Interviewer: The target is cysteine dioxygenase: MTVHTAIETPANIARLRAFVSDLADLIDQGHDEAAILAGGRVLLKNLIATDDWLPEAFARPSPERYQQYLLHCDSAERFSVVSFVWGPGQSTPVHDHTVWGLVGVLRGAELVESYVREEGALFCTGEGALHAGEVEAVSPSIGDIHRVSNGAQGVSVSIHVYGANIGAVKRATYAHDGTPKPFISGYANSHLPNLWDRSRS

The starting nanobody, numbered sequentially along its chain, is: QLQLVESGGGLVQAGGSLRLSCTASGSGDSMGWFRQGPGKEREFVASISGSGGFTYYVDSVKGRFTISRDNAKNTLYLQMNSLKSEDTAVYYCAATPWDDPSGTLHWGKGTRVTVSS

Predicted complex (target, then binder):
Amino acid sequence: MTVHTAIETPANIARLRAFVSDLADLIDQGHDEAAILAGGRVLLKNLIATDDWLPEAFARPSPERYQQYLLHCDSAERFSVVSFVWGPGQSTPVHDHTVWGLVGVLRGAELVESYVREEGALFCTGEGALHAGEVEAVSPSIGDIHRVSNGAQGVSVSIHVYGANIGAVKRATYAHDGTPKPFISGYANSHLPNLWDRSRS
Amino acid sequence: QLQLVESGGGLVQAGGSLRLSCTASGSGDSMGWFRQGPGKEREFVASISGSGGFTYYVDSVKGRFTISRDNAKNTLYLQMNSLKSEDTAVYYCAATPWDDPSGTLHWGKGTRVTVSS
């Protein structure tokens, strides 16, 4: 039996464990989406304020494409926490989420193009940058369709939180003319960081 | 299948200028330029958003290189001014197709730029 010790977590993984626990408590209070996003924004901003807790295995870029690493999925799939890792020049397709999300940049920067779909056509509604320490929200009710690109010359890493097991959510990418294409993203990793070995933190 | 064809490379003296072009066959998206110098790994040079509203450059070329695009022609440009010998490389156009859920970068075949002293 082979143990994958290269993906064992550093001592400061307690930051992610606390975030997951606090977010679960927030969701357990039965809040509506707006309250979850407001409270979740504070929690995520605190998590990304220090870049010392994410194991290297979940920050590793690929030269082929951006990477999505699952860090935690709630046992009832009420939320998931994902690291997104962007090599130079990498971008997502234009896509939606169908659930609420929070995006927080841990290192580097992201360039975000926002869209709406009206009468089957796709319209750009804005463009902006999201820098390390900053958080932005998405959802069907506040703006769901975007494209995200690496905004740094090196590797960028963002921490995303979604109100579902996002890698299993059936959603869409969009062609230039607004035509949807079925999309299920999955995850690049087969192992999760060990958040629960409190003997080490 | 997205196809990318670069042109405009050549031999130029230090301090000179060149303009590279990359024509895309279709739904080109976020696009960029990379380069690979002799004995070096391929490195990022510049990128531009699909709309052209965002541009980003590696520090070594800031102020000297300008990336731009003409979406009516599906063409990406790199204006290279004040060229230095260390800019000698094969320059590659790269793009992520607009609606490809994989997000995989597609590459052109490259165009050679040689900067002589």

Every structure, and every gain, loss or tie described here, is computed rather than measured.

How does the binder edit Gly53Asp fare?

Designer: The calculation strongly disfavors it. Gly53, in the binder's CDR2 loop, only brushes target Glu127, and with aspartate there is no reliable pose. Placing one negative charge beside another is a plausible cause. The starting design remains the baseline.

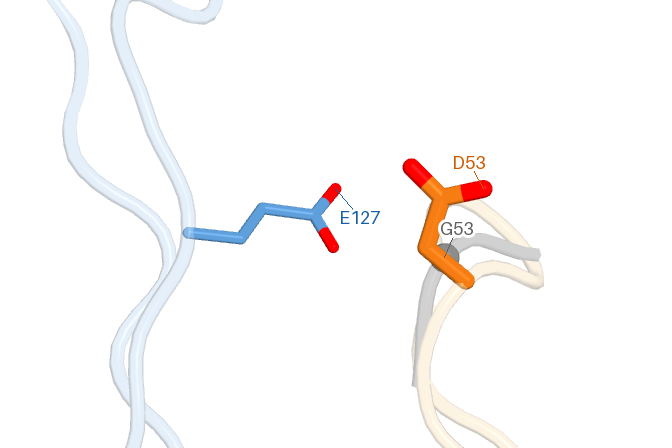
Gly53Asp beside target Glu127, with the old side chain gray, the new one orange and target residues blue. The close-ups each come from a single predicted structure, whose polar contacts are dashed; the text counts only contacts that most of the models share.

Interviewer: What about the neighboring edit, Phe54Lys?

Designer: That is expected to hurt badly, so it is dropped. Phenylalanine rests against target Leu111, Glu127 and Gly128, whereas the lysine candidate cannot be placed with confidence. Lysine could in principle pair with the glutamate, but this patch seems to prefer a broad, nonpolar ring.

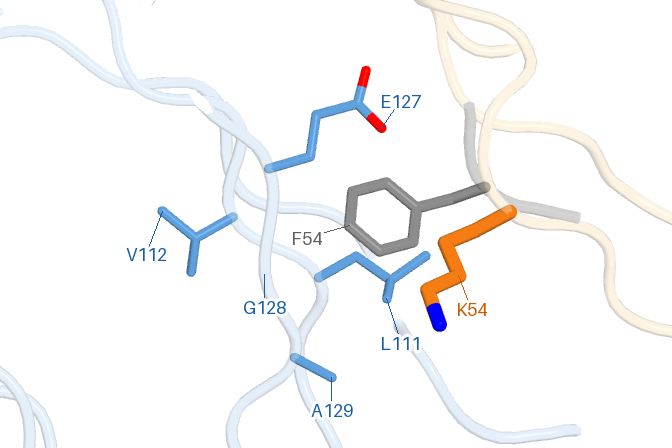
Phe54Lys with target Leu111, Glu127 and Gly128.

Interviewer: In CDR3, what does Pro101Leu do?

Designer: It is heavily disfavored, and proline stays. The proline ring lies against target Thr173 and Phe183; leucine leaves the docking uncertain. Both are nonpolar, so proline's compact shape or its restraint of the backbone may be what matters.

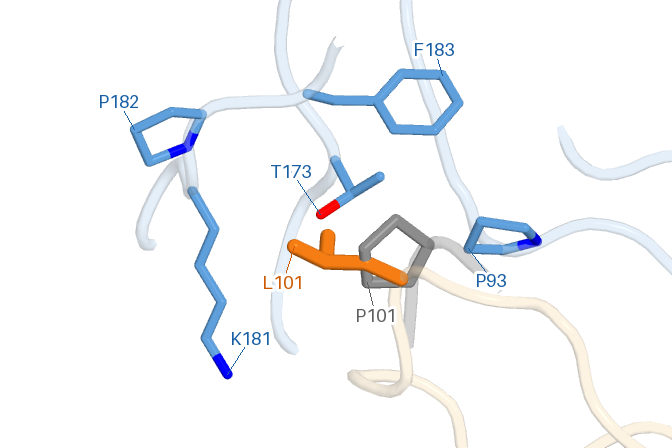
Pro101Leu near target Thr173, Lys181 and Phe183.

Interviewer: And Thr96Tyr, near the start of that loop?

Designer: The calculation puts it far below the baseline. Threonine fits against target Ser91, while tyrosine yields no dependable complex. The large ring probably needs more room than this position offers.

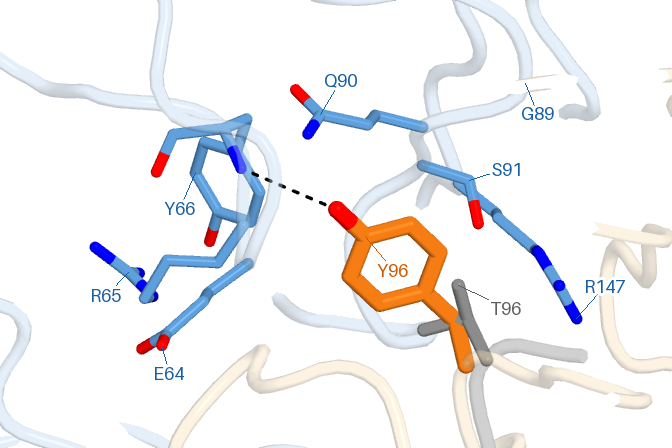
Thr96Tyr with target Tyr66, Gln90, Ser91 and Arg147.

Interviewer: How does Gly103Tyr compare with the baseline?

Designer: It too is strongly disfavored. This CDR3 glycine grazes target Glu64, Arg65, Tyr66 and Ser91, and no convincing pose emerges with tyrosine. Having no side chain may let the loop pass close to the target.

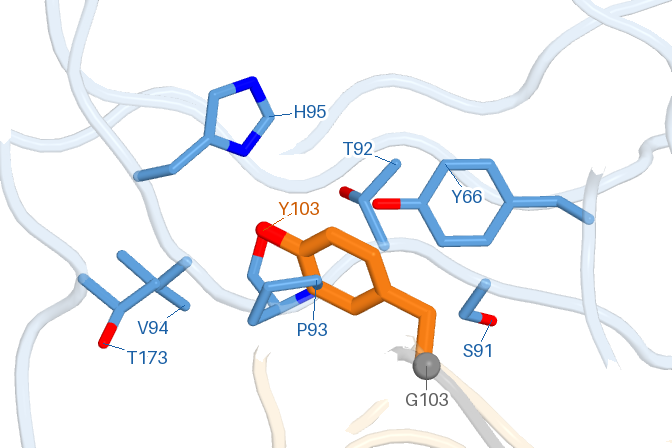
Gly103Tyr overlaid on the baseline pose, with target Tyr66, Ser91, Thr92 and Pro93.

Interviewer: What happens with the charge reversal Asp100Arg?

Designer: It is expected to hurt a great deal, so aspartate stays. Asp100 makes only glancing contact with target Pro93, yet the arginine candidate has no trustworthy placement. That contact doesn't explain the loss; an effect on CDR3's own shape is possible.

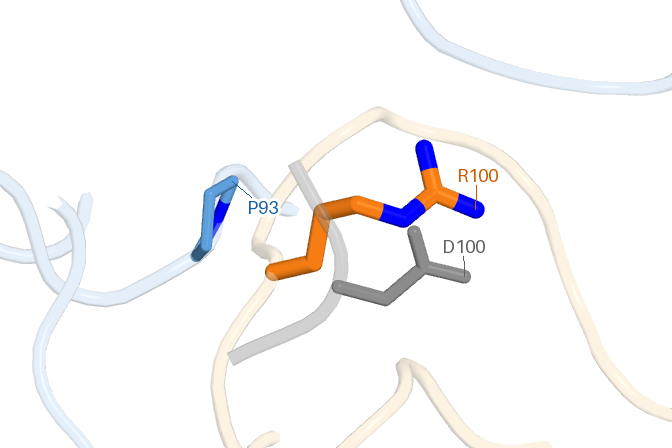
Asp100Arg superimposed on the baseline pose, beside target Pro93.

Interviewer: Back at position 103, what about Gly103Asn?

Designer: Again the edit is sharply disfavored, and the baseline stands. Glycine's light contacts around target Arg65 and Ser91 give way to an uncertain pose. Since asparagine fails as tyrosine does, even a modest side chain may crowd the site, or the loop may need backbone angles that come easily only to glycine.

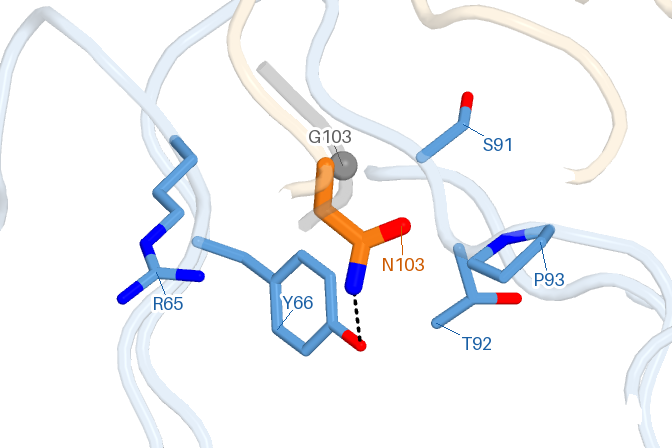
Gly103Asn among target Arg65, Tyr66, Ser91 and Pro93.

Interviewer: In CDR2, how does Gly50Ser come out?

Designer: The calculation strongly favors it. Glycine scarcely reaches target Glu113, whereas serine forms a hydrogen bond with it. A hydroxyl is a good donor for a carboxylate, and serine is probably small enough to reach this strand residue without displacing the loop. This candidate becomes the baseline.

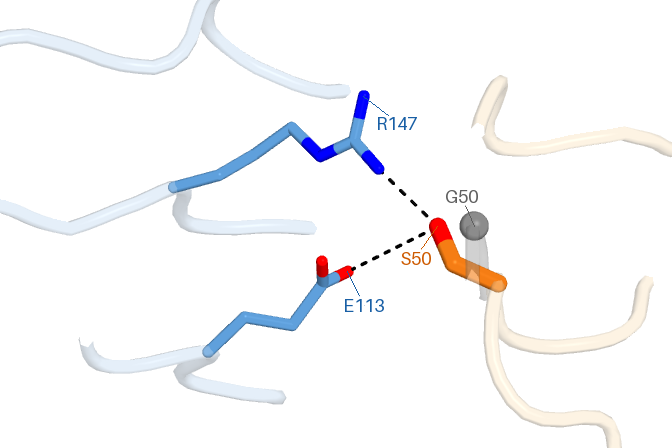
Gly50Ser with target Glu113 and Arg147.

Interviewer: On that baseline, what does Asp99Ile do?

Designer: It is expected to hurt severely and is discarded. Here the CDR3 aspartate only skims target Lys181, and isoleucine gives no reliable complex. A negative charge near that lysine may be useful even without close contact, or the branched replacement may distort the loop.

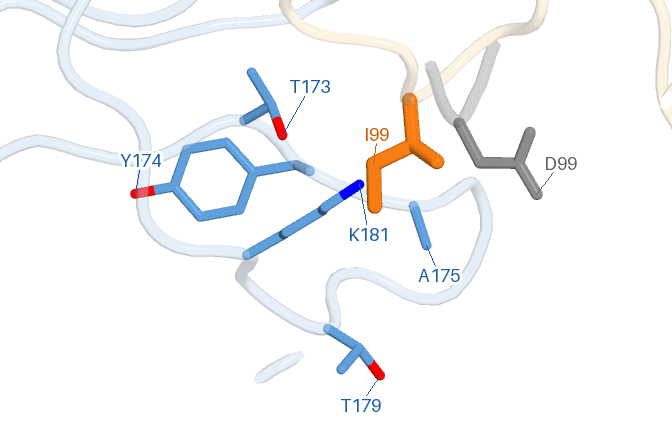
Asp99Ile near target Thr173, Tyr174, Ala175 and Lys181.

Interviewer: And Thr104Ala, further along CDR3?

Designer: This edit is favored, and it joins Ser50 in the baseline. Threonine and alanine both make only faint contact with target Glu64 and Arg65, so the contacts don't account for the gain. Perhaps the smaller residue is easier to accommodate beside that target loop.

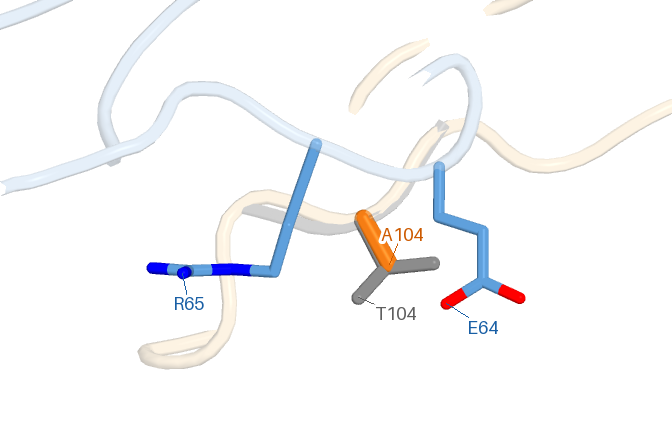
Thr104Ala beside target Glu64 and Arg65.

Interviewer: Turning to CDR1, what about Gly28Asn?

Designer: It is disfavored by a wide margin, so glycine stays. Glycine has no consistent target contact, and asparagine merely brushes target His176. Meanwhile, binder Ser27 loses its backbone hydrogen bond to that histidine, suggesting that glycine's flexibility helps position its neighbor.

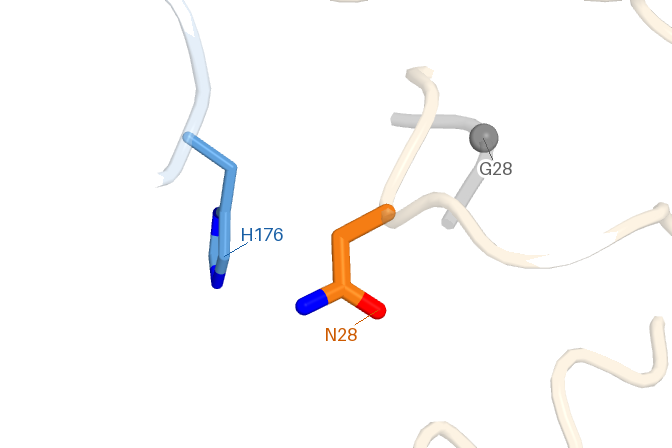
Gly28Asn next to target His176.

Interviewer: How does the candidate with Pro101Asp fare?

Designer: The calculation strongly disfavors it. Proline sits against target Phe183 in this baseline. Aspartate keeps that contact and adds packing and a salt bridge with target Lys181, but binder Ser27 loses its backbone hydrogen bond to target His176. The new charge pair apparently cannot make up for removing proline, which is retained.

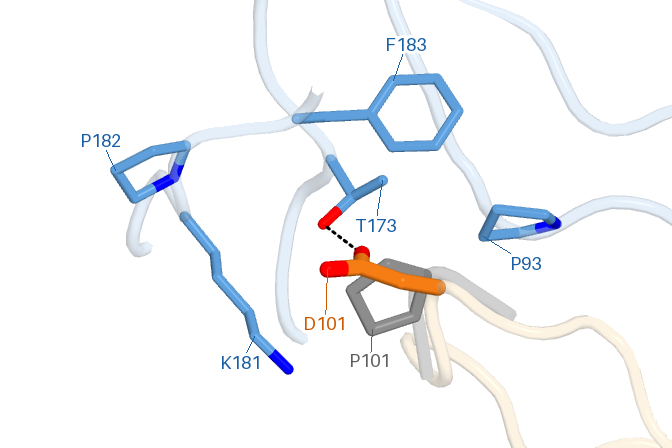
Pro101Asp with target Lys181, Pro182 and Phe183.

Interviewer: What does Ser30Thr change in CDR1?

Designer: Its predicted effect is neutral, and the baseline keeps serine. Threonine preserves the hydrogen bond to target Ser91, packs against that residue and adds a hydrogen bond to target Arg147. However, binder Thr96 loses its own packing on target Ser91, so the changes may cancel.

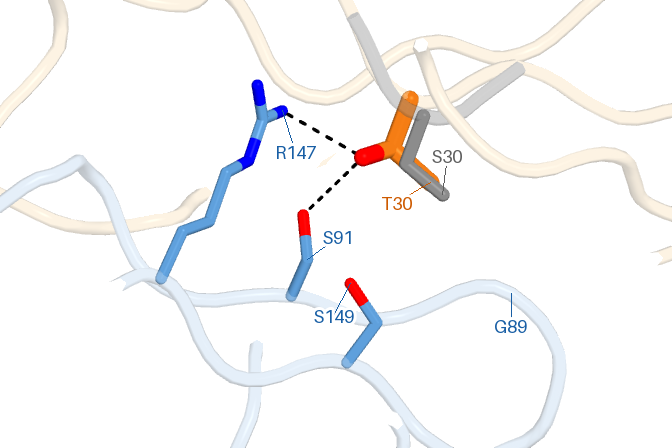
Ser30Thr near target Ser91, Arg147 and Ser149.

Interviewer: And Pro101Asn?

Designer: It is expected to hurt greatly and is set aside. Asparagine retains contact with target Phe183, packs against and hydrogen-bonds to target Thr173, and bonds to the backbone of target Pro182. Elsewhere, binder Ser27 loses its backbone bond to target His176, and binder Leu105 its packing against target Gln90. With leucine, aspartate and asparagine all failing, proline probably holds CDR3 in a shape that suits the wider interface.

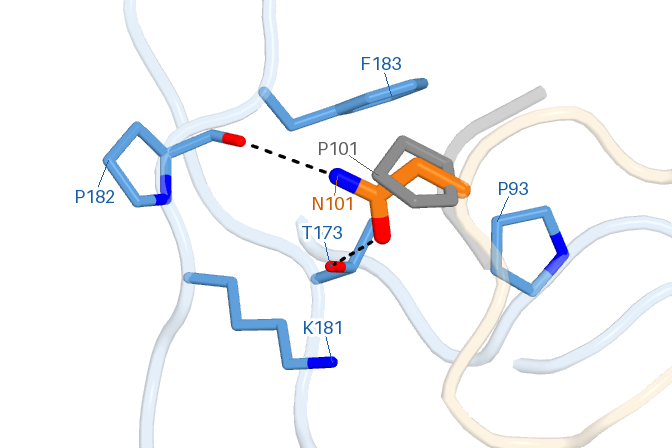
Pro101Asn with target Thr173, Pro182 and Phe183.

Interviewer: What is the outcome for Ser49Gly, in CDR2?

Designer: It is heavily disfavored, so serine remains. Slight contact with target Leu111 and Glu127 gives way to slight contact with target Glu113, while binder Phe44 trades packing on target Gln153 for Gly89. These shifts don't clearly explain so large a loss, though glycine may loosen the loop.

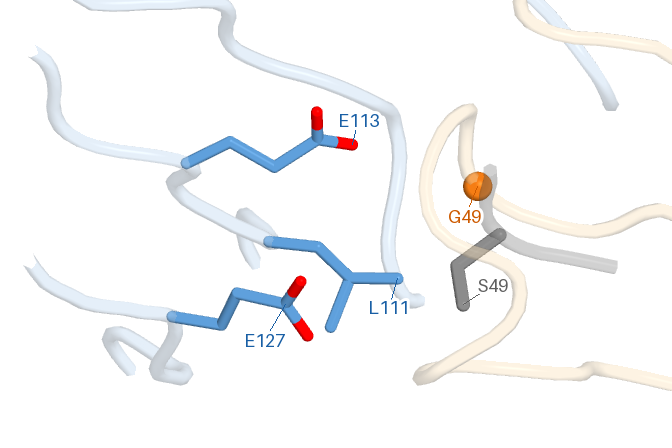
Ser49Gly among target Leu111, Glu113 and Glu127.

Interviewer: How about Ser102Tyr, in CDR3?

Designer: The calculation disfavors it sharply, leaving the baseline unchanged. Serine makes a backbone hydrogen bond to target Arg65; tyrosine loses it and only grazes target Arg65 and Tyr66. Accommodating the ring may pull the backbone out of position.

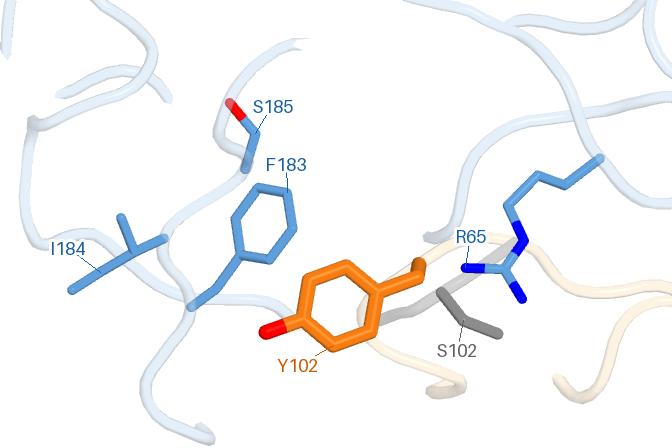
Ser102Tyr with target Arg65, Phe183, Ile184 and Ser185.

Interviewer: Returning to CDR1, what does Ser30Pro do?

Designer: It is expected to help, and it enters the baseline. Proline gives up the hydrogen bond to target Ser91 and instead nestles against target Ser91 and Arg147. CDR3 adjusts as well: binder Asp99 gains a backbone hydrogen bond to target Thr173 and packing on target Tyr174, and binder Pro101 meets target Lys181, although binder Trp98 loses its bond to the backbone of target Tyr174. Given threonine's neutral result, shape or rigidity may count for more here than hydrogen bonding.

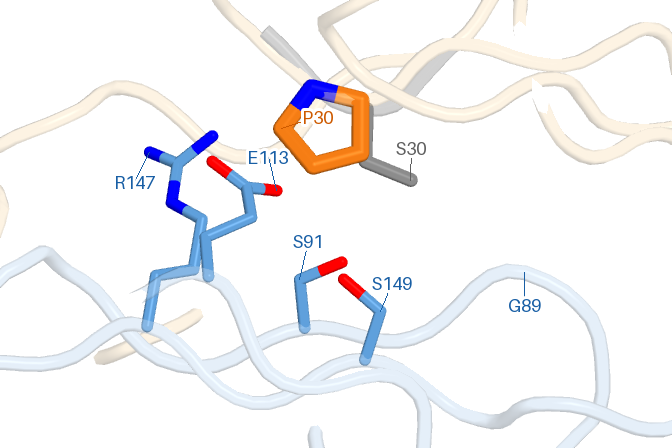
Ser30Pro near target Ser91, Glu113 and Arg147.

Interviewer: And the adjacent edit, Asp29Tyr?

Designer: The calculation favors it, so it is carried forward. Aspartate forms a salt bridge with target Arg147, which tyrosine hardly touches. However, binder Gly28 gains a backbone hydrogen bond to that arginine, binder Ser27 bonds to target His176, and binder Asp99 packs against target Thr173. Binder Trp98 no longer rests on the arginine. The benefit seems to come from how the neighboring residues settle, more than from the ring's own contact.

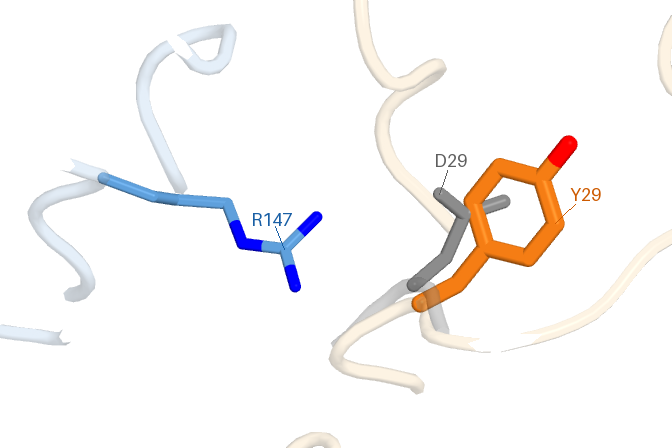
Asp29Tyr beside target Arg147.

Interviewer: Which candidate is best overall?

Designer: The one combining Asp29Tyr, Ser30Pro, Gly50Ser and Thr104Ala. It is strongly favored over the starting design, and its interface is predicted with confidence. Its sequence is: QLQLVESGGGLVQAGGSLRLSCTASGSGYPMGWFRQGPGKEREFVASISSSGGFTYYVDSVKGRFTISRDNAKNTLYLQMNSLKSEDTAVYYCAATPWDDPSGALHWGKGTRVTVSS

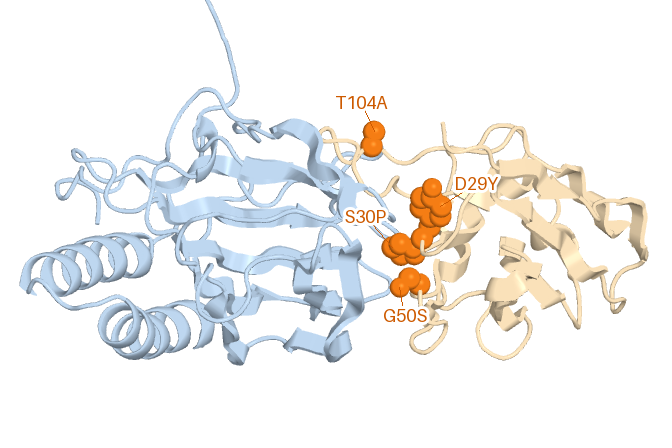
The whole final complex, with the target pale blue, the binder pale orange and the side chains that differ from the start as orange spheres.

Interviewer: What does this target want from a binder?

Designer: The predictions favor aromatic packing supported by small polar residues. Binder Phe54 covers target Leu111 and Glu127, while binder Ser50 and Ser51 offer hydrogen bonds to target Glu113 and Glu127. Binder Trp98 pairs backbones with target Val94 and lies against target Tyr115, Leu122, Ala175 and His176. Binder Phe44, Tyr56 and Asp59 engage the target loops around Pro88 and Gln153. No edit tests those residues, Trp98 or Ser51, so their importance is inferred from the model alone.

Loop shape appears to matter too. On the binder, the calculation prefers proline at 30 against target Arg147, proline at 101 against target Phe183, and aspartate at 99, which ends up in a salt bridge with target Lys181. It favors small residues at binder positions 96 and 102 through 104, tyrosine at 29, and keeping Gly28, Ser49, Gly53 and Asp100.

The predictions argue against bulk facing target Arg65 and Ser91, added negative charge beside target Glu127, and lysine in place of binder Phe54. They also disfavor gaining a local hydrogen bond or salt bridge at the expense of the fit elsewhere.